Student: The target is the bacterial phosphocarrier protein HPr: MARLERMFLIVNTLGLHARAAAQLVQTANRYRAEVQVTKDGAEVNGKSIMGVLTLAAAKGTQIVVACEGEDAQAAMDALAKVIENGFGEK

The starting nanobody is: QVQLQESGGGLVQAGGSLRLSCTTSGFTDSTDILSWFRQAPGEEREFVGAIVISVGFTYYADSVKGRFTISRDNAKNTFYLQMNSLKTEDTAVYYCAAADIYDSRGFEPKNFDYWGQGTQVTVSS

In silico complex, binder last:
Amino acid sequence: MARLERMFLIVNTLGLHARAAAQLVQTANRYRAEVQVTKDGAEVNGKSIMGVLTLAAAKGTQIVVACEGEDAQAAMDALAKVIENGFGEK
Amino acid sequence: QVQLQESGGGLVQAGGSLRLSCTTSGFTDSTDILSWFRQAPGEEREFVGAIVISVGFTYYADSVKGRFTISRDNAKNTFYLQMNSLKTEDTAVYYCAAADIYDSRGFEPKNFDYWGQGTQVTVSS
């Protein structure tokens, strides 16, 4: 199955705090693909709020999102929209 | 200014159910998460579950997953912990706690800004 990777910049002021992390996790959980998020070499499960919160990804942080599975492209597209829109936050 | 008060504790038989309430005041847009903790005699406070307030996302400790549920009333000034299939091991003082802008690793007591006084739950065999 295809493995897709993209790098994103965290653009919202509060970064991956609880609300933003929950939106990322809820988005990832809509898809069957495995979702992993990496910051500074530390990789976490993108479907786990505990994992995502441990990244402590502040505004200006680069993260890498990896999606693997039959719906990996759809998962990546949805995650890209949420991340690039700053999780609906300024 | 932020205040939390738990209620609804008491004595219940194993296998029974109990609902705790956490009445809140002074929450703002920055109040990010509400969590339930518990503390048995001689033990440290233990995470039970949390709700991300703005979106309603819930997360539970493995020991209570499937048995406990966190919810919020329509007026949005009371949170509940519904406890089903209670075990004697669930006996503890239960606390609700809240945090502003939550970006901490894990759900450790030190990361929560506001605490209630606690309510005792006793599960008898």

Tutor: Every structure and binding effect described here is a computed prediction, not a laboratory measurement.

Student: The first round is K110E in the binder's CDR3, numbering sequentially along each chain. Any binding penalty?

Tutor: None is predicted, and no bonus either. Neither lysine nor glutamate makes lasting contact with the target, which probably explains why reversing the charge matters little. The starting design remains the running best.

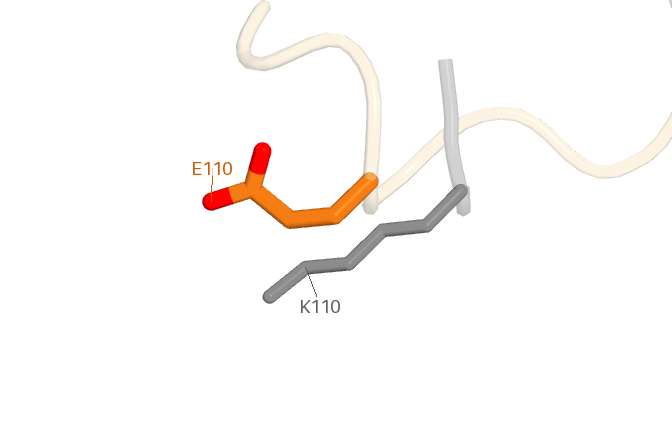
K110E, with the old side chain gray and the new one orange; target residues, blue in close-ups, are too distant to appear. These views use one predicted model apiece and draw its polar contacts as dashes; the text goes by what most predictions agree on, which may be fewer bonds.

Student: Does G106R, also in CDR3, help or hurt?

Tutor: Neither, in the prediction, so G106 stays. Arginine only grazes target M50, as glycine does. Elsewhere, binder S54 gains a hydrogen bond to target R19, without evident benefit.

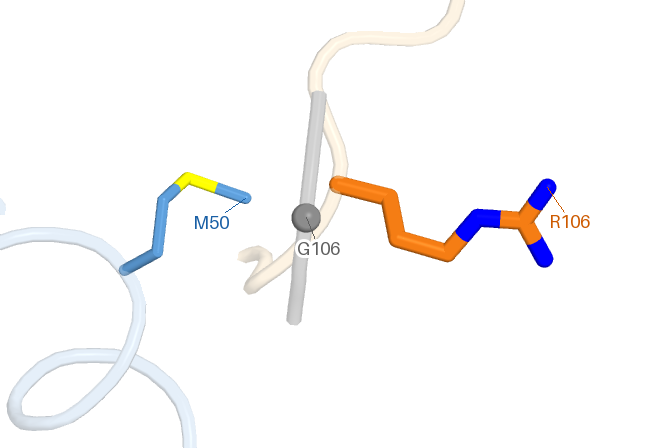
G106R beside target M50.

Student: Say whether I101H, in the same loop, hurts or helps binding.

Tutor: It hurts predicted binding badly and is dropped. Isoleucine rests against target L14 and H17, both loop residues, whereas the histidine variant cannot be placed reliably. A rigid, polar ring may fit that spot poorly.

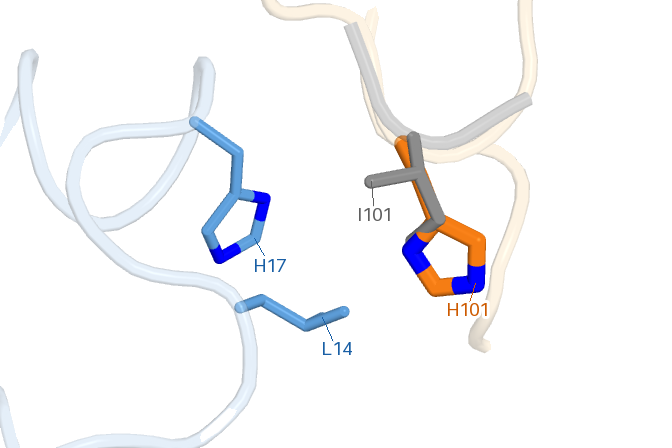
I101H with target L14 and H17.

Student: Is I101V expected to raise or lower affinity?

Tutor: It is expected to do neither. Valine is one carbon smaller but still meets target L14 and H17, suggesting that the extra carbon is dispensable. The running best keeps I101.

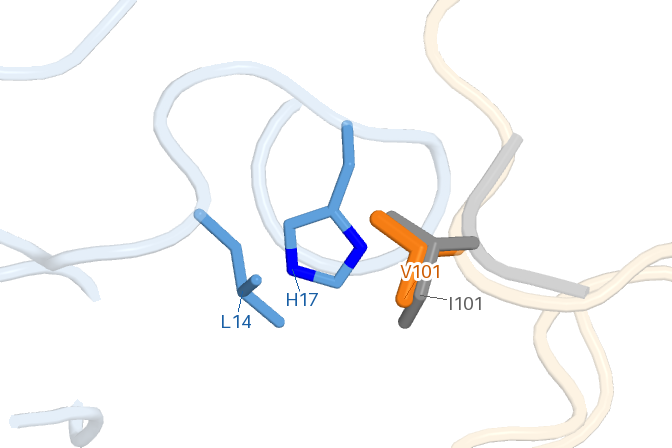
I101V with target L14 and H17.

Student: How would you describe the impact of I101E on binding?

Tutor: Strongly negative, going by the prediction, so it is set aside. Isoleucine's packing against target L14 and H17 gives way to an uncertain binding position. In this design, the cost of drawing a charge out of water may go unpaid.

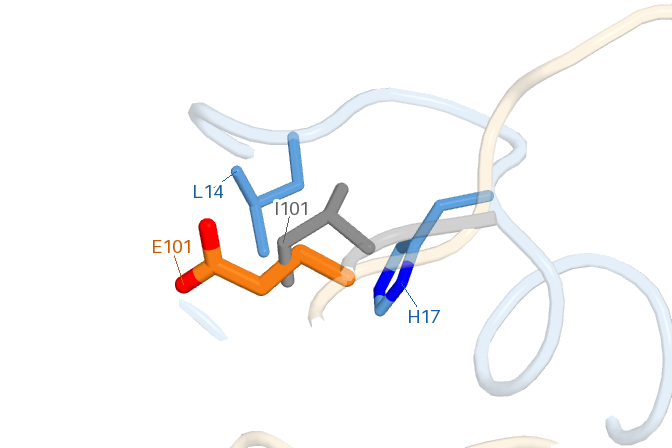
I101E with target L14 and H17.

Student: Any binding penalty from G106W?

Tutor: Yes, a predicted penalty, and glycine stays. G106 brushes target M50, while the tryptophan variant has no dependable placement. Since arginine is tolerated, the difficulty may be rigid bulk that cannot bend away from the target.

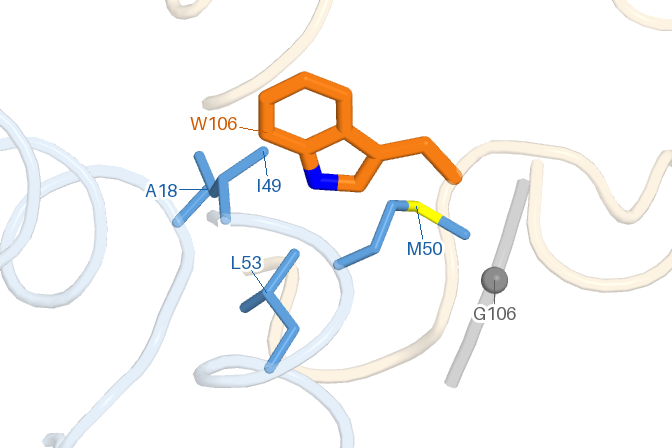
G106W laid onto the earlier design's pose, with target A18, I49, M50 and L53.

Student: Does G56D, in CDR2, help or hurt?

Tutor: It helps predicted binding and enters the running best. Glycine has no stable target contact, and aspartate only skims target Q26, but its neighbours gain contacts. Binder S54 hydrogen-bonds to target R19, while binder V55 lies against target Q23 and makes a backbone hydrogen bond to Q26. Binder D32 loses its hydrogen bond to target H17. Replacing a flexible glycine may steady the loop against the target's helix.

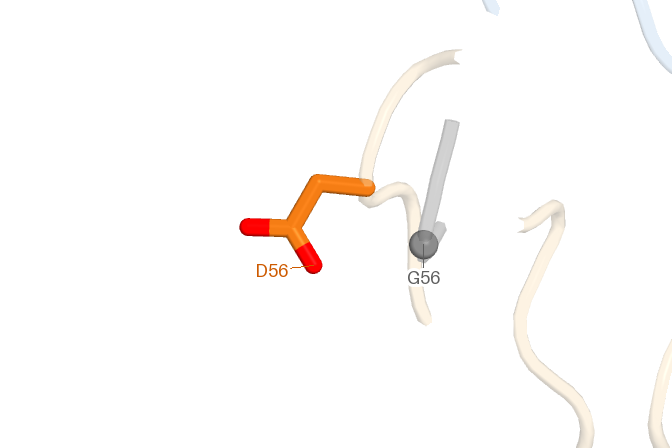
G56D, with no target residue near enough to be drawn.

Student: Say whether F57N, next door, hurts or helps.

Tutor: It is predicted to hurt greatly, so F57 stays. The ring covers target A22, V25, Q26 and I49, a largely nonpolar helical surface. With asparagine, no convincing complex emerges, plausibly because a small polar amide cannot replace that coverage.

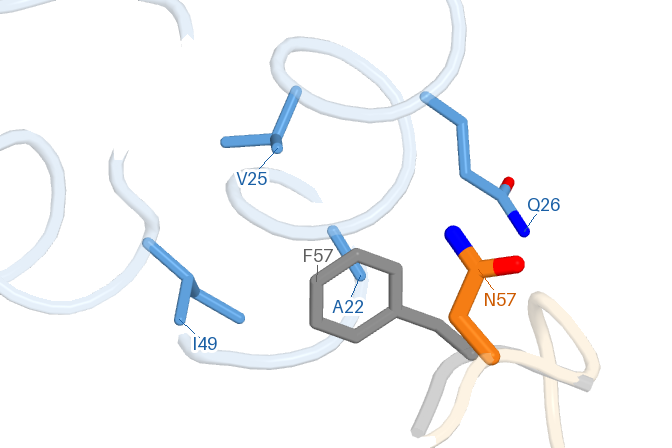
F57N laid onto the earlier design's pose, with target A22, V25, Q26 and I49.

Student: Is V55Y, also in CDR2, expected to enhance or reduce affinity?

Tutor: It is expected to reduce it sharply and is discarded. Valine sits against target R19 and Q23, with its backbone bonded to Q26. The tyrosine variant's placement is unresolved; its ring may be too large for such a close approach.

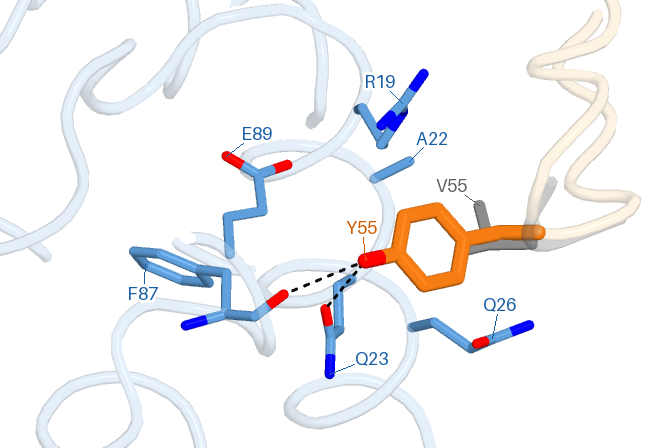
V55Y with target R19, A22, Q23, Q26, F87 and E89.

Student: How would you describe the impact of Y102E, in CDR3?

Tutor: Most likely positive, according to the prediction, and it joins G56D in the running best. Tyrosine leans on target L14, whereas glutamate hardly reaches it, so the contacts do not explain the gain. Extra negative charge might suit a site containing target R19, but no direct pairing appears.

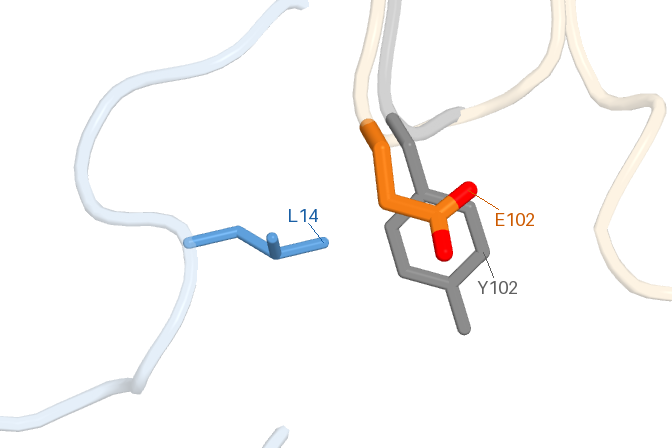
Y102E beside target L14.

Student: With G56D and Y102E in place, any binding penalty from I101E?

Tutor: None; this time it is a predicted bonus, and it is carried forward. Isoleucine packs against target L14, H17 and R19, with a backbone hydrogen bond to H17. Glutamate keeps that bond and the L14 contact, and forms a salt bridge with R19. Binder D32 gains hydrogen bonds to target H17 and the R19 backbone, and binder V52 gains contact with target A18, though binder S54 loses its bond to R19.

The earlier changes may position the loop so that the charge now finds a partner. Which of them enables this is not isolated.

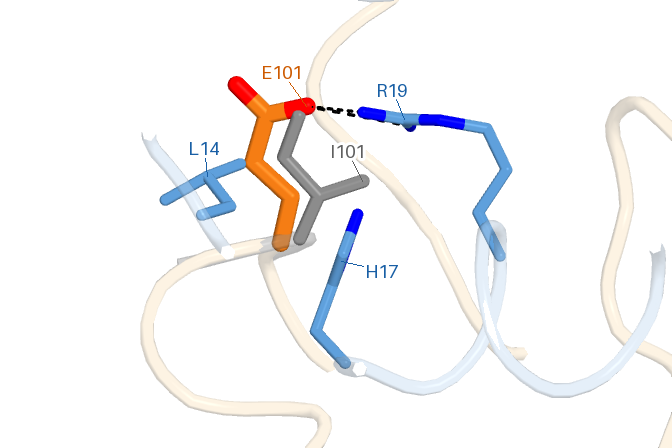
I101E with target L14, H17 and R19.

Student: Does E102D help or hurt?

Tutor: It hurts, as modelled, so E102 stays. Both acids make only glancing contact with target L14, and binder S54 regains its hydrogen bond to target R19. Aspartate offers the same charge with less reach, but these contacts leave the loss unexplained.

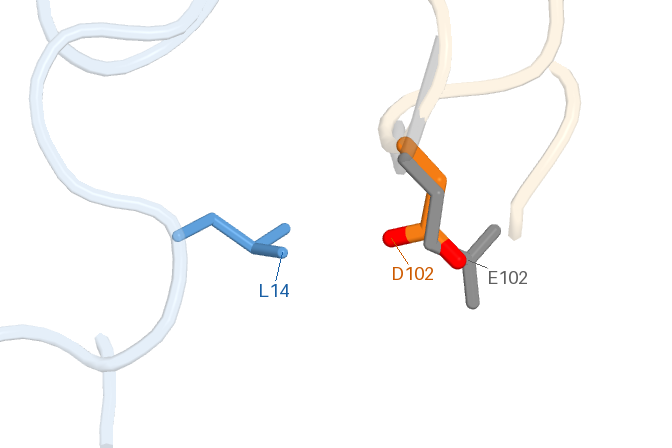
E102D beside target L14.

Student: Back in CDR2, say whether V52Y hurts or helps.

Tutor: It hurts computed binding severely and is not kept. Valine nestles against target A18, R19 and A22, while the tyrosine variant has no trustworthy fit. There is probably too little room against this helix for an aromatic ring.

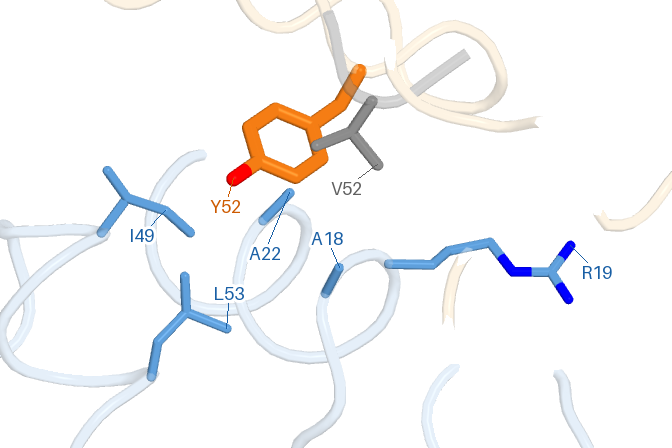
V52Y with target A18, R19, A22, I49 and L53.

Student: Is V52T expected to be affinity-enhancing or affinity-reducing?

Tutor: Strongly reducing is the expectation, so V52 stays. Of valine's partners, threonine retains only target A18. Binder D32 also loses its salt bridge to target R19, and binder V55 loses its packing against target Q23 and its backbone bond to Q26. Threonine is close to valine in shape but swaps a methyl for a hydroxyl, suggesting that this position needs to be nonpolar as well as small.

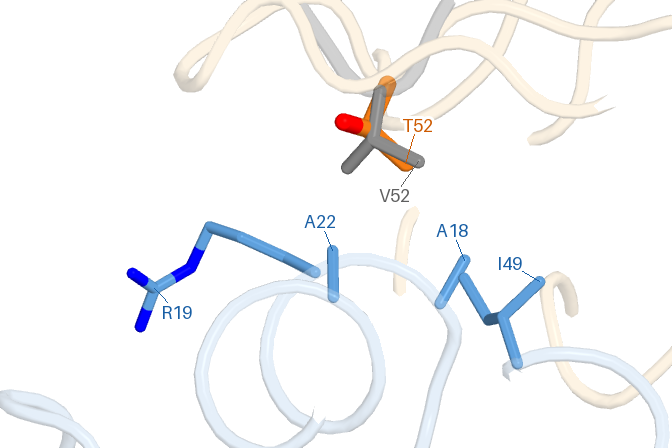
V52T with target A18, R19, A22 and I49.

Student: How would you describe the impact of Y59F, further along CDR2?

Tutor: Negligible, the prediction suggests, and Y59 stays. Either ring lies against target I49 and M50, so the hydroxyl seems unnecessary. Other shifts may offset each other: binder F47 meets target M50 and binder S104 gains a hydrogen bond to the target's A18 backbone, while binder D32 loses its packing and salt bridge with target R19, and binder V55 leaves target Q23.

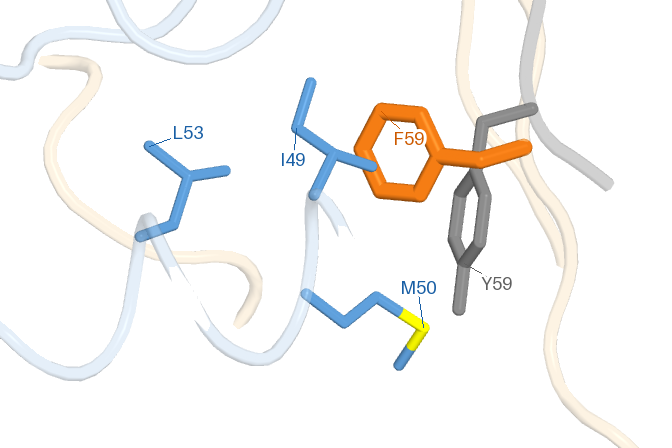
Y59F with target I49, M50 and L53.

Student: Any binding penalty from F57Y?

Tutor: No predicted penalty, and no bonus either, so F57 remains. Tyrosine covers target A22, V25, Q26 and I49 just as phenylalanine does. Taken with F57N, this suggests that the broad ring matters and an added hydroxyl is tolerated.

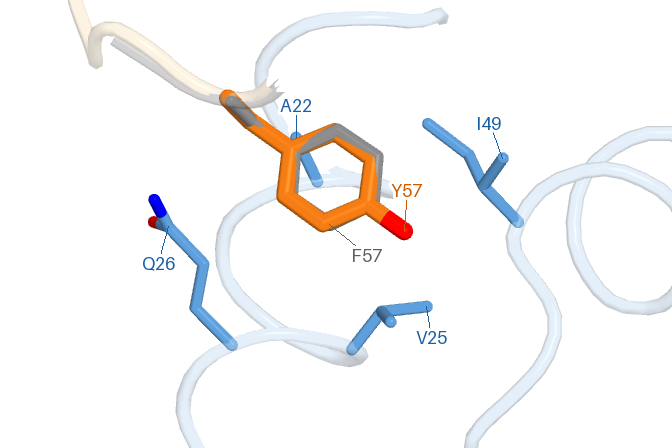
F57Y with target A22, V25, Q26 and I49.

Student: Does V55F help or hurt?

Tutor: It hurts predicted binding a great deal, and V55 stays. In the running best, valine contacts target Q23 and Q26 and makes a backbone hydrogen bond to Q26. Phenylalanine meets target R19 and Q23 but loses Q26, and binder V52 parts from target A18. As with tyrosine here, a bulky ring probably displaces the loop.

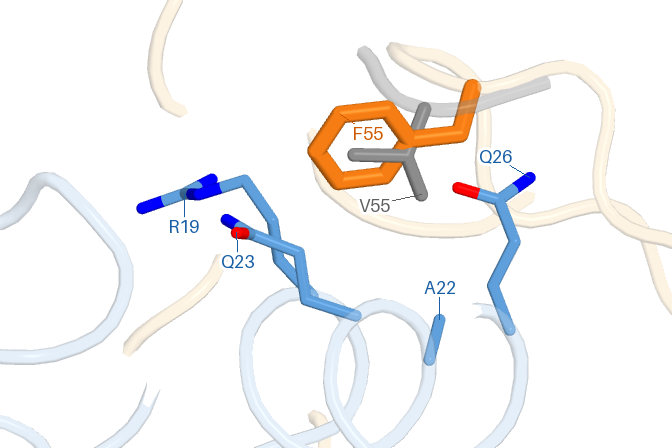
V55F with target R19, A22, Q23 and Q26.

Student: Which design comes out best overall?

Tutor: The one carrying G56D, Y102E and I101E, predicted to bind far better than the start: QVQLQESGGGLVQAGGSLRLSCTTSGFTDSTDILSWFRQAPGEEREFVGAIVISVDFTYYADSVKGRFTISRDNAKNTFYLQMNSLKTEDTAVYYCAAADEEDSRGFEPKNFDYWGQGTQVTVSS

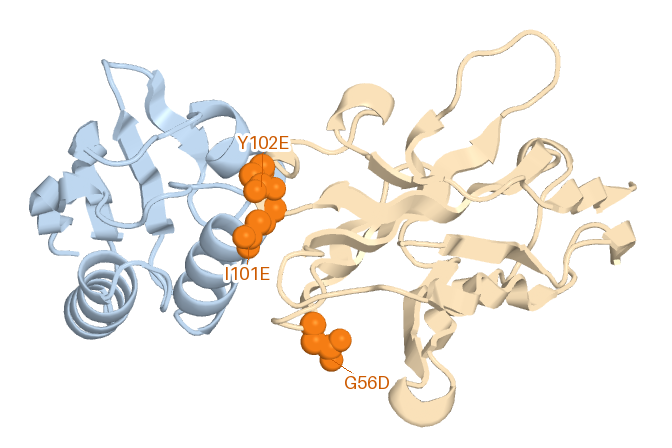
The whole final complex, with the target pale blue, the binder pale orange and the side chains that differ from the start as orange spheres.

Student: What does this target want from a binder?

Tutor: The predictions favor nonpolar packing against its helices, with polar partners around its H17 and R19. On the binder, that means small, nonpolar valines at 52 and 55 and aromatic rings at 57 and 59, where phenylalanine or tyrosine serves. Binder F107 adds coverage of target I49, M50 and L53, and binder I33 meets target A18, though neither is varied here.

Binder D32 and E101 both form salt bridges with target R19 and hydrogen bonds with H17, while binder S104 and R105 bond to the target's backbone at A18 and L14, respectively. The predictions also favor binder D56 and E102 despite their scant direct contact, and favor E101 only in the design that already has both; in the starting design, isoleucine or valine suits 101.

They disfavor aromatic rings at binder 52 and 55, threonine at 52, asparagine at 57 and shortening E102 to aspartate, as well as histidine at 101 or tryptophan at 106 in the starting design.